Engineer: A phenylalanine on a loop sits amid this site on tyrosine/DOPA decarboxylase 1, from Liliopsida.

The target sequence is: MAEQFERMVGMDERFEVVEPRRFALVCFRLRPKRGGSCEMNWKLLEAVNASGRAFMTHAVVEGKYVLRMAIGTSLTEERHVLGAWKVIQEMADGIVSEEDQ

The starting minibinder, our first template, is: GPPLTPRAQKMVDEINALIDEIFEQYGLDPYLKESLRRAVRNLAGKISPEEFESRLPMIFFVIFANAGQADNEKAIEDAVKRLTAIFKKYQ

Folding the sequences together gives this model.
Amino acid sequence: MAEQFERMVGMDERFEVVEPRRFALVCFRLRPKRGGSCEMNWKLLEAVNASGRAFMTHAVVEGKYVLRMAIGTSLTEERHVLGAWKVIQEMADGIVSEEDQ
Amino acid sequence: GPPLTPRAQKMVDEINALIDEIFEQYGLDPYLKESLRRAVRNLAGKISPEEFESRLPMIFFVIFANAGQADNEKAIEDAVKRLTAIFKKYQ
């Protein structure tokens, strides 16, 4: 399931996978535009977690604000993985549109 | 949003007290605690108990993995069961 999530993230041009996947953890971010990526990724994290539809964590790695999605196979159904990616895309749409203004 | 009904507010207060207890018991990240409290308030009165219960395992896996406890399945199950019981009590 984590591999599927990583693949879906990698197919979206707005995002980049940061470092190879390790175990159940996918690390990724919204690609920076002009104004620095930390604020966009922080806003994305807050919006997703507040929705109650999925949860993520973050780390700062070599100055990059990186989003971390942990997906366990024993407790997680595929529909929740797909739903998590869907809410991430929805919140990213709003954030990217606001940044372009 | 708008104020919750007194019953819904009582449910949220009980859930939040339990969230605080669970996060203290297992040494979980207070930033994620506040995120979960906000999510619970946003969902109060808007989601079936069955759907709420179905989301919690993935959410708590993230929370426990963040604390280096991804393999503590018993604790994740305990957290899910205890929280869901409160949500059902207030149906």

How do they meet?

Analyst: All structures and outcomes here are computed predictions, with no experimental confirmation. Binder helices 2 and 3 surround that residue, target F55, and helix 3 also reaches target R79 and H80. Residues belong to the binder unless I assign them to the target.

Engineer: What does P57R do in helix 3?

Analyst: It underperforms in silico. Proline rests against target L75, whereas arginine finds no lasting partner. The binder shifts, and L36 loses contact with target F55.

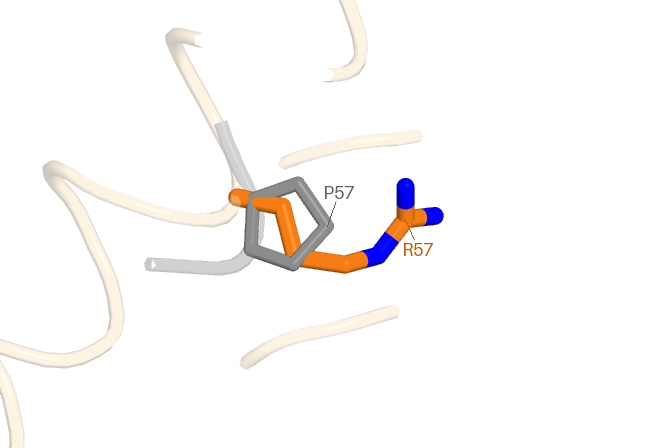
P57R with the old binder laid onto the new pose, the old side chain gray and the new orange; target residues, blue elsewhere, are too distant to draw. Each close-up shows one of several predicted models, with close polar atoms joined by dashes; the text goes by what most predictions agree on, which may be fewer bonds.

Engineer: And R38K, in helix 2?

Analyst: This is predicted to be helpful and joins the template. Arginine only grazes target A50, while lysine lies against it and forms a salt bridge with target E46. Both are positive, so the gain probably reflects geometry.

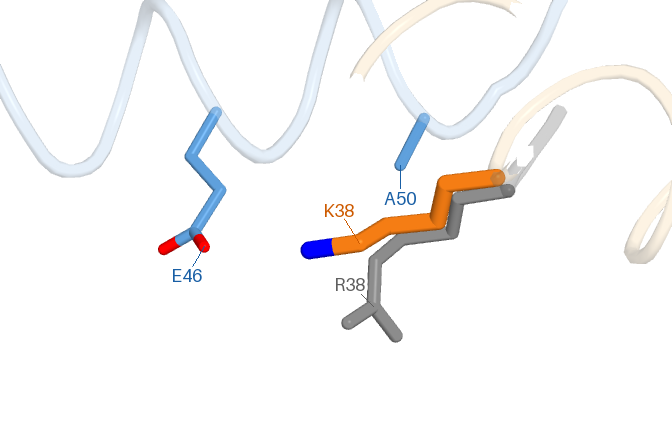
R38K beside target E46 and A50.

Engineer: How about L32N/E34R/R37K/V62N?

Analyst: The variant outperforms in silico and becomes the template. V62 offers only nonpolar contact with target F55, M56 and A70; N62 hydrogen-bonds to the backbones of target F55 and A70. Position 32 keeps target F55 but loses target T57, and positions 34 and 37 have no stable contact before or after. The backbone bonds are a plausible cause, though no mutation is isolated.

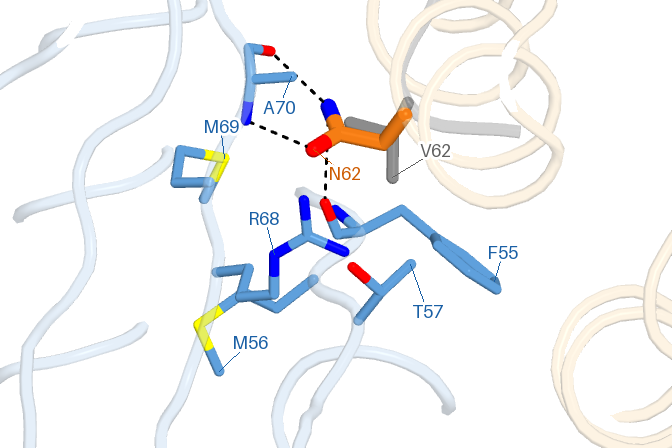
V62N among target F55, M56 and A70.

Engineer: What comes of L43Q, in helix 2?

Analyst: It is predicted to be harmless, but without a gain the template stays. Glutamine keeps leucine's contact with target G52 and bonds to the backbone of target S51. Backbone bonds from N42 to target A50 and N62 to target F55 disappear, perhaps cancelling the benefit.

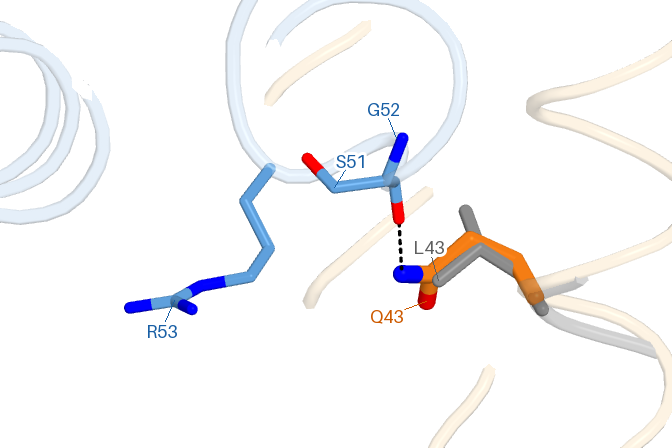
L43Q near target S51, G52 and R53.

Engineer: And N32L/R34E/A39V/N62V?

Analyst: It underperforms badly in silico. Three positions revert, and V62 gives up asparagine's backbone bonds. V39, like alanine, only brushes the target, while Y31 and K38 lose their links to target E46. The lost polar contacts may explain the drop.

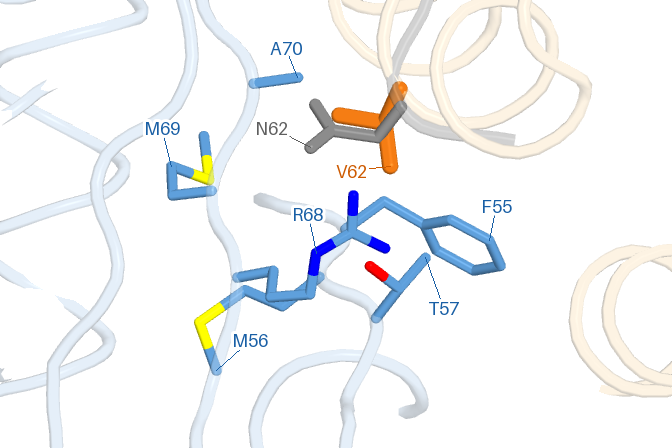
N62V facing target F55, M56 and A70.

Engineer: What about Y31Q/E51G/N62S/N66L?

Analyst: That set is predicted to be very harmful. In the template, Y31 bonds to target E46, E51 pairs with target R79, N62 bonds to target backbone, and N66 touches target T57. The variant cannot be placed reliably, so its contacts are unknown.

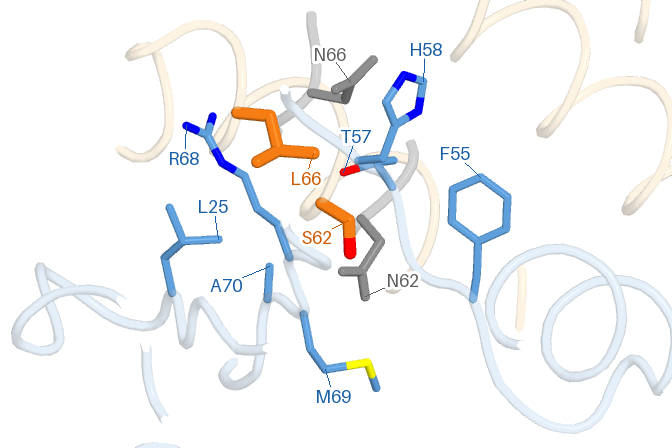
N62S and N66L with target F55, T57 and A70.

Engineer: How does N32W/R55N/P57W/N66D fare?

Analyst: It roughly ties in silico and is not kept. W32 extends asparagine's contact with target F55 to target L45, T57 and H58. N55 retains the backbone bond to target G52, and D66 still meets target T57. Positions 55 and 57 lose target R53 and L75 respectively, so gains and losses may balance.

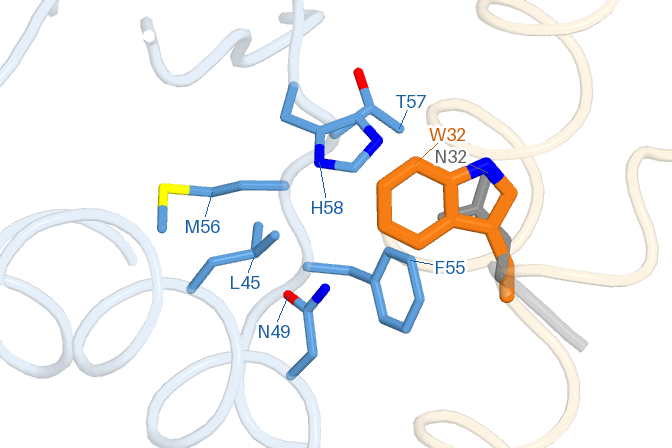
N32W beside target L45, F55, T57 and H58.

Engineer: And L43H/R55Y/M58Q/N62W?

Analyst: This variant underperforms by a wide margin in silico. H43 and Q58 add hydrogen bonds, and W62 touches more of the target than asparagine does. However, backbone bonds from position 55 to target G52 and position 62 to target F55 vanish, as does E51's salt bridge with target R79. The new contacts apparently cannot replace the old.

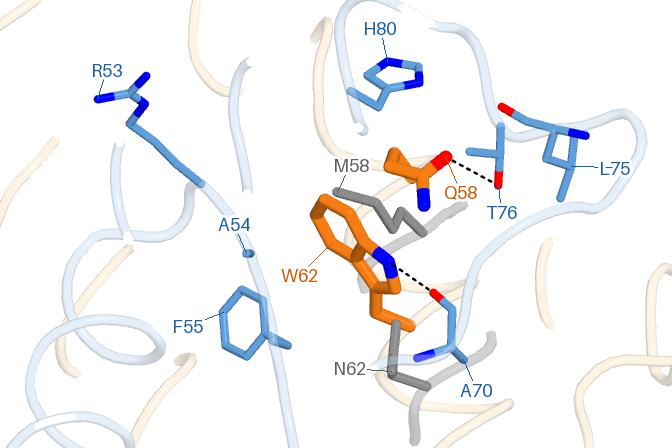
N62W and M58Q among target F55, A70, T76 and H80.

Engineer: What happens with R55G/N62D/E73V/I76E?

Analyst: It is predicted to be severely harmful, and no dependable pose emerges. R55 and N62 bond to target backbone in the template, while E73 and I76, in helix 4, only skim the target. Glycine can weaken a helix, and aspartate lacks asparagine's hydrogen-bond donor; either might contribute.

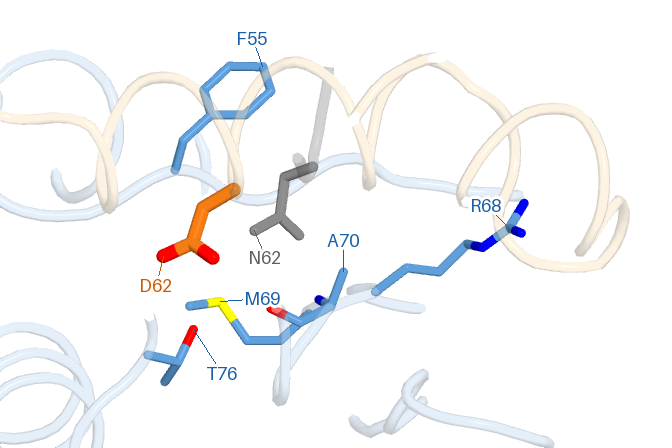
N62D near target F55 and A70.

Engineer: What about R82K, in helix 4?

Analyst: The swap is predicted to be harmless, and the template stands. Neither side chain holds a target contact, and a new bond from E73 to target S74 brings no evident advantage.

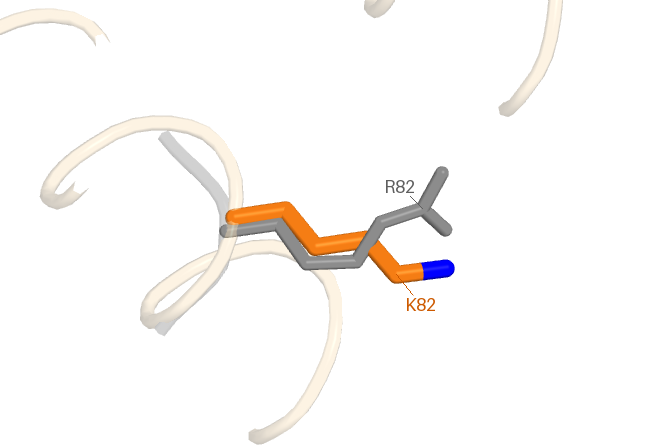
R82K, with no target residue near enough to draw.

Engineer: And N42I, in helix 2?

Analyst: This mutation is predicted to be harmful. Asparagine hydrogen-bonds to the backbone of target A50, whereas isoleucine can only lean against that residue. The missing bond is the likely cost.

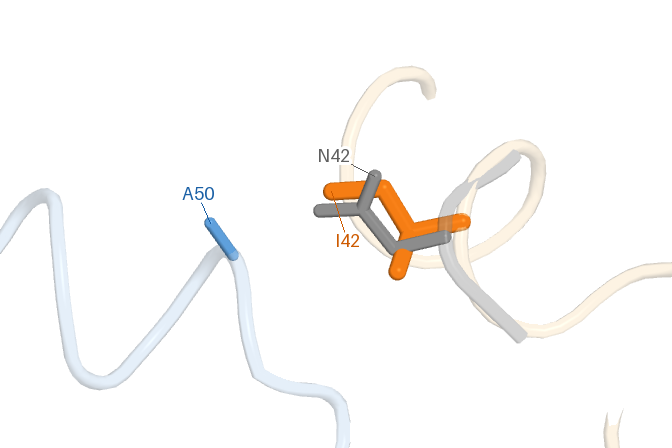
N42I beside target A50.

Engineer: Next door, what does L43V do?

Analyst: It performs about like the template in silico and is left out. The shorter valine scarcely reaches target G52, which leucine contacts. R55 loses its bond there, but F52 gains a contact, possibly compensating.

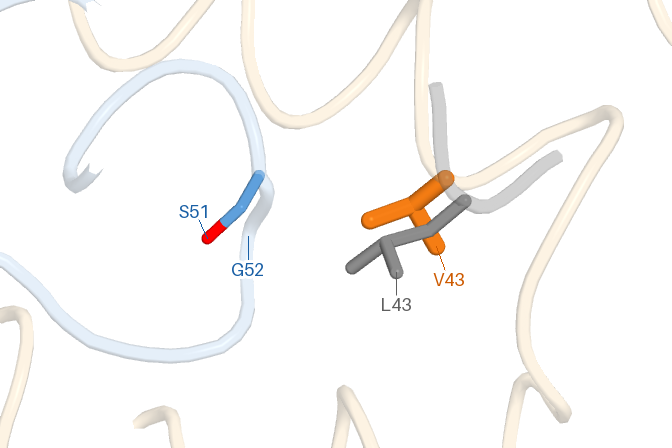
L43V near target S51 and G52.

Engineer: How about S35Y/A39D/S54A/P57A?

Analyst: In silico it underperforms heavily. Y35 keeps serine's contact with target F55 and bonds to target E46, while position 39 remains marginal. A54 loses serine's bonds to target R79 and H80, A57 leaves target L75, and E51's salt bridge goes. Losing that helix 3 patch may outweigh the additions.

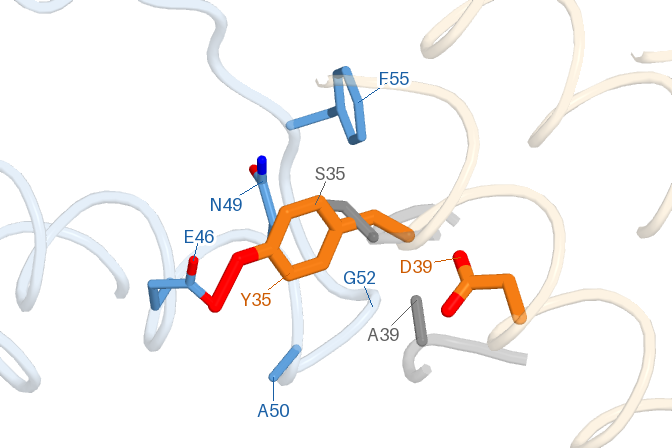
S35Y and A39D with target E46, N49 and F55.

Engineer: And A65V, in helix 3?

Analyst: It is predicted to be harmless but is not carried forward. Valine turns alanine's glancing touch on target A70 into fuller contact, with no apparent benefit.

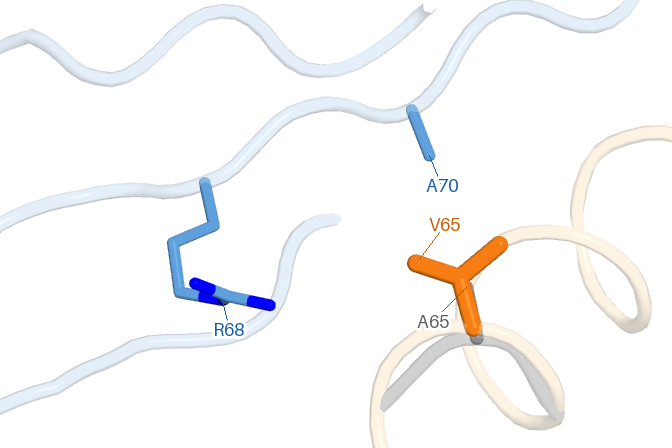
A65V beside target R68 and A70.

Engineer: What does S35H/A39I/M58L/I59V give?

Analyst: It underperforms in silico. H35 and I39 pack more extensively around target N49, L58 adds target M69 to methionine's contacts, and V59 still meets target F55. Yet Y31 loses target L45 and E46, and L43 loses target G52, suggesting that added bulk disturbs helix 2.

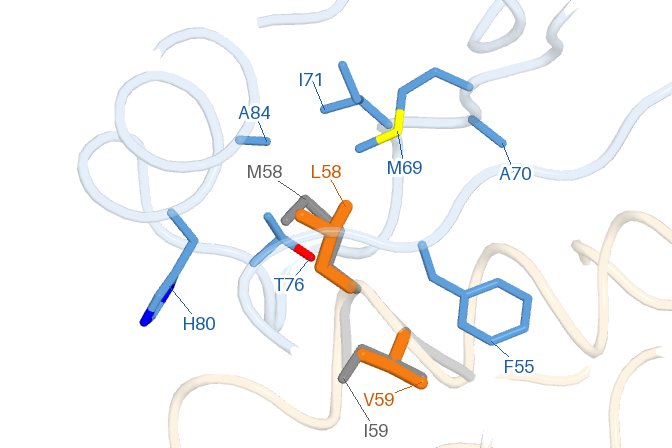
M58L and I59V among target F55, M69, T76 and H80.

Engineer: And N62K?

Analyst: This is predicted to be very harmful. Asparagine bonds to the backbones of target F55 and A70, but with lysine the binder has no trustworthy placement. A long, charged side chain probably fits poorly where the short amide sits.

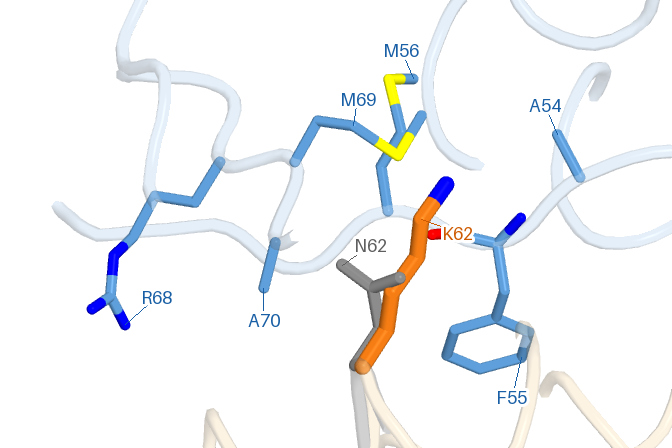
N62K laid onto the earlier design's pose, near target F55, M56 and A70.

Engineer: Which design comes out best?

Analyst: The one carrying L32N/E34R/R37K/R38K/V62N. It far outperforms the start in silico, with a confidently predicted interface.

Its sequence is: GPPLTPRAQKMVDEINALIDEIFEQYGLDPYNKRSLKKAVRNLAGKISPEEFESRLPMIFFNIFANAGQADNEKAIEDAVKRLTAIFKKYQ

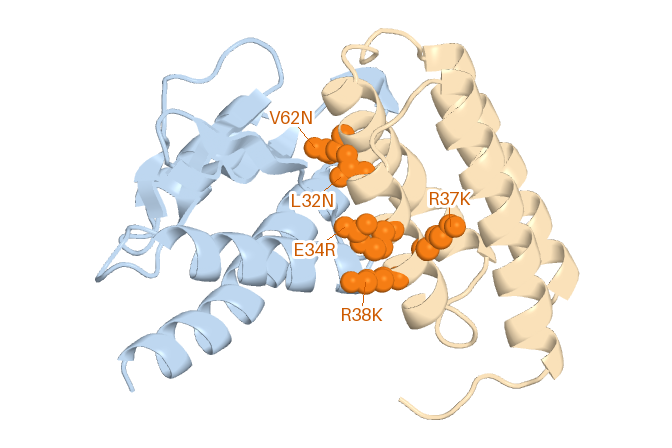
The whole final complex, target pale blue and binder pale orange, with side chains that differ from the start as orange spheres.

Engineer: So what does this target want from a binder?

Analyst: The predictions favor enclosing target F55 with nonpolar I59 and I63 and small polar N32 and S35, while F61 covers target A70 through G72 and M58 meets target T76 and H80. They favor asparagines at 42 and 62, short neutral amides that bond to target backbone. Around these, they favor Y31 and K38 facing target E46, R55 bonding to target G52, E51 pairing with target R79, and S54 bonding to target R79 and H80.

Positions 43, 65 and 82 tolerate the single substitutions tried. The predictions argue against lysine at 62, isoleucine at 42 and arginine at 57, and suggest caution about adding bulk at the expense of existing hydrogen bonds and salt bridges.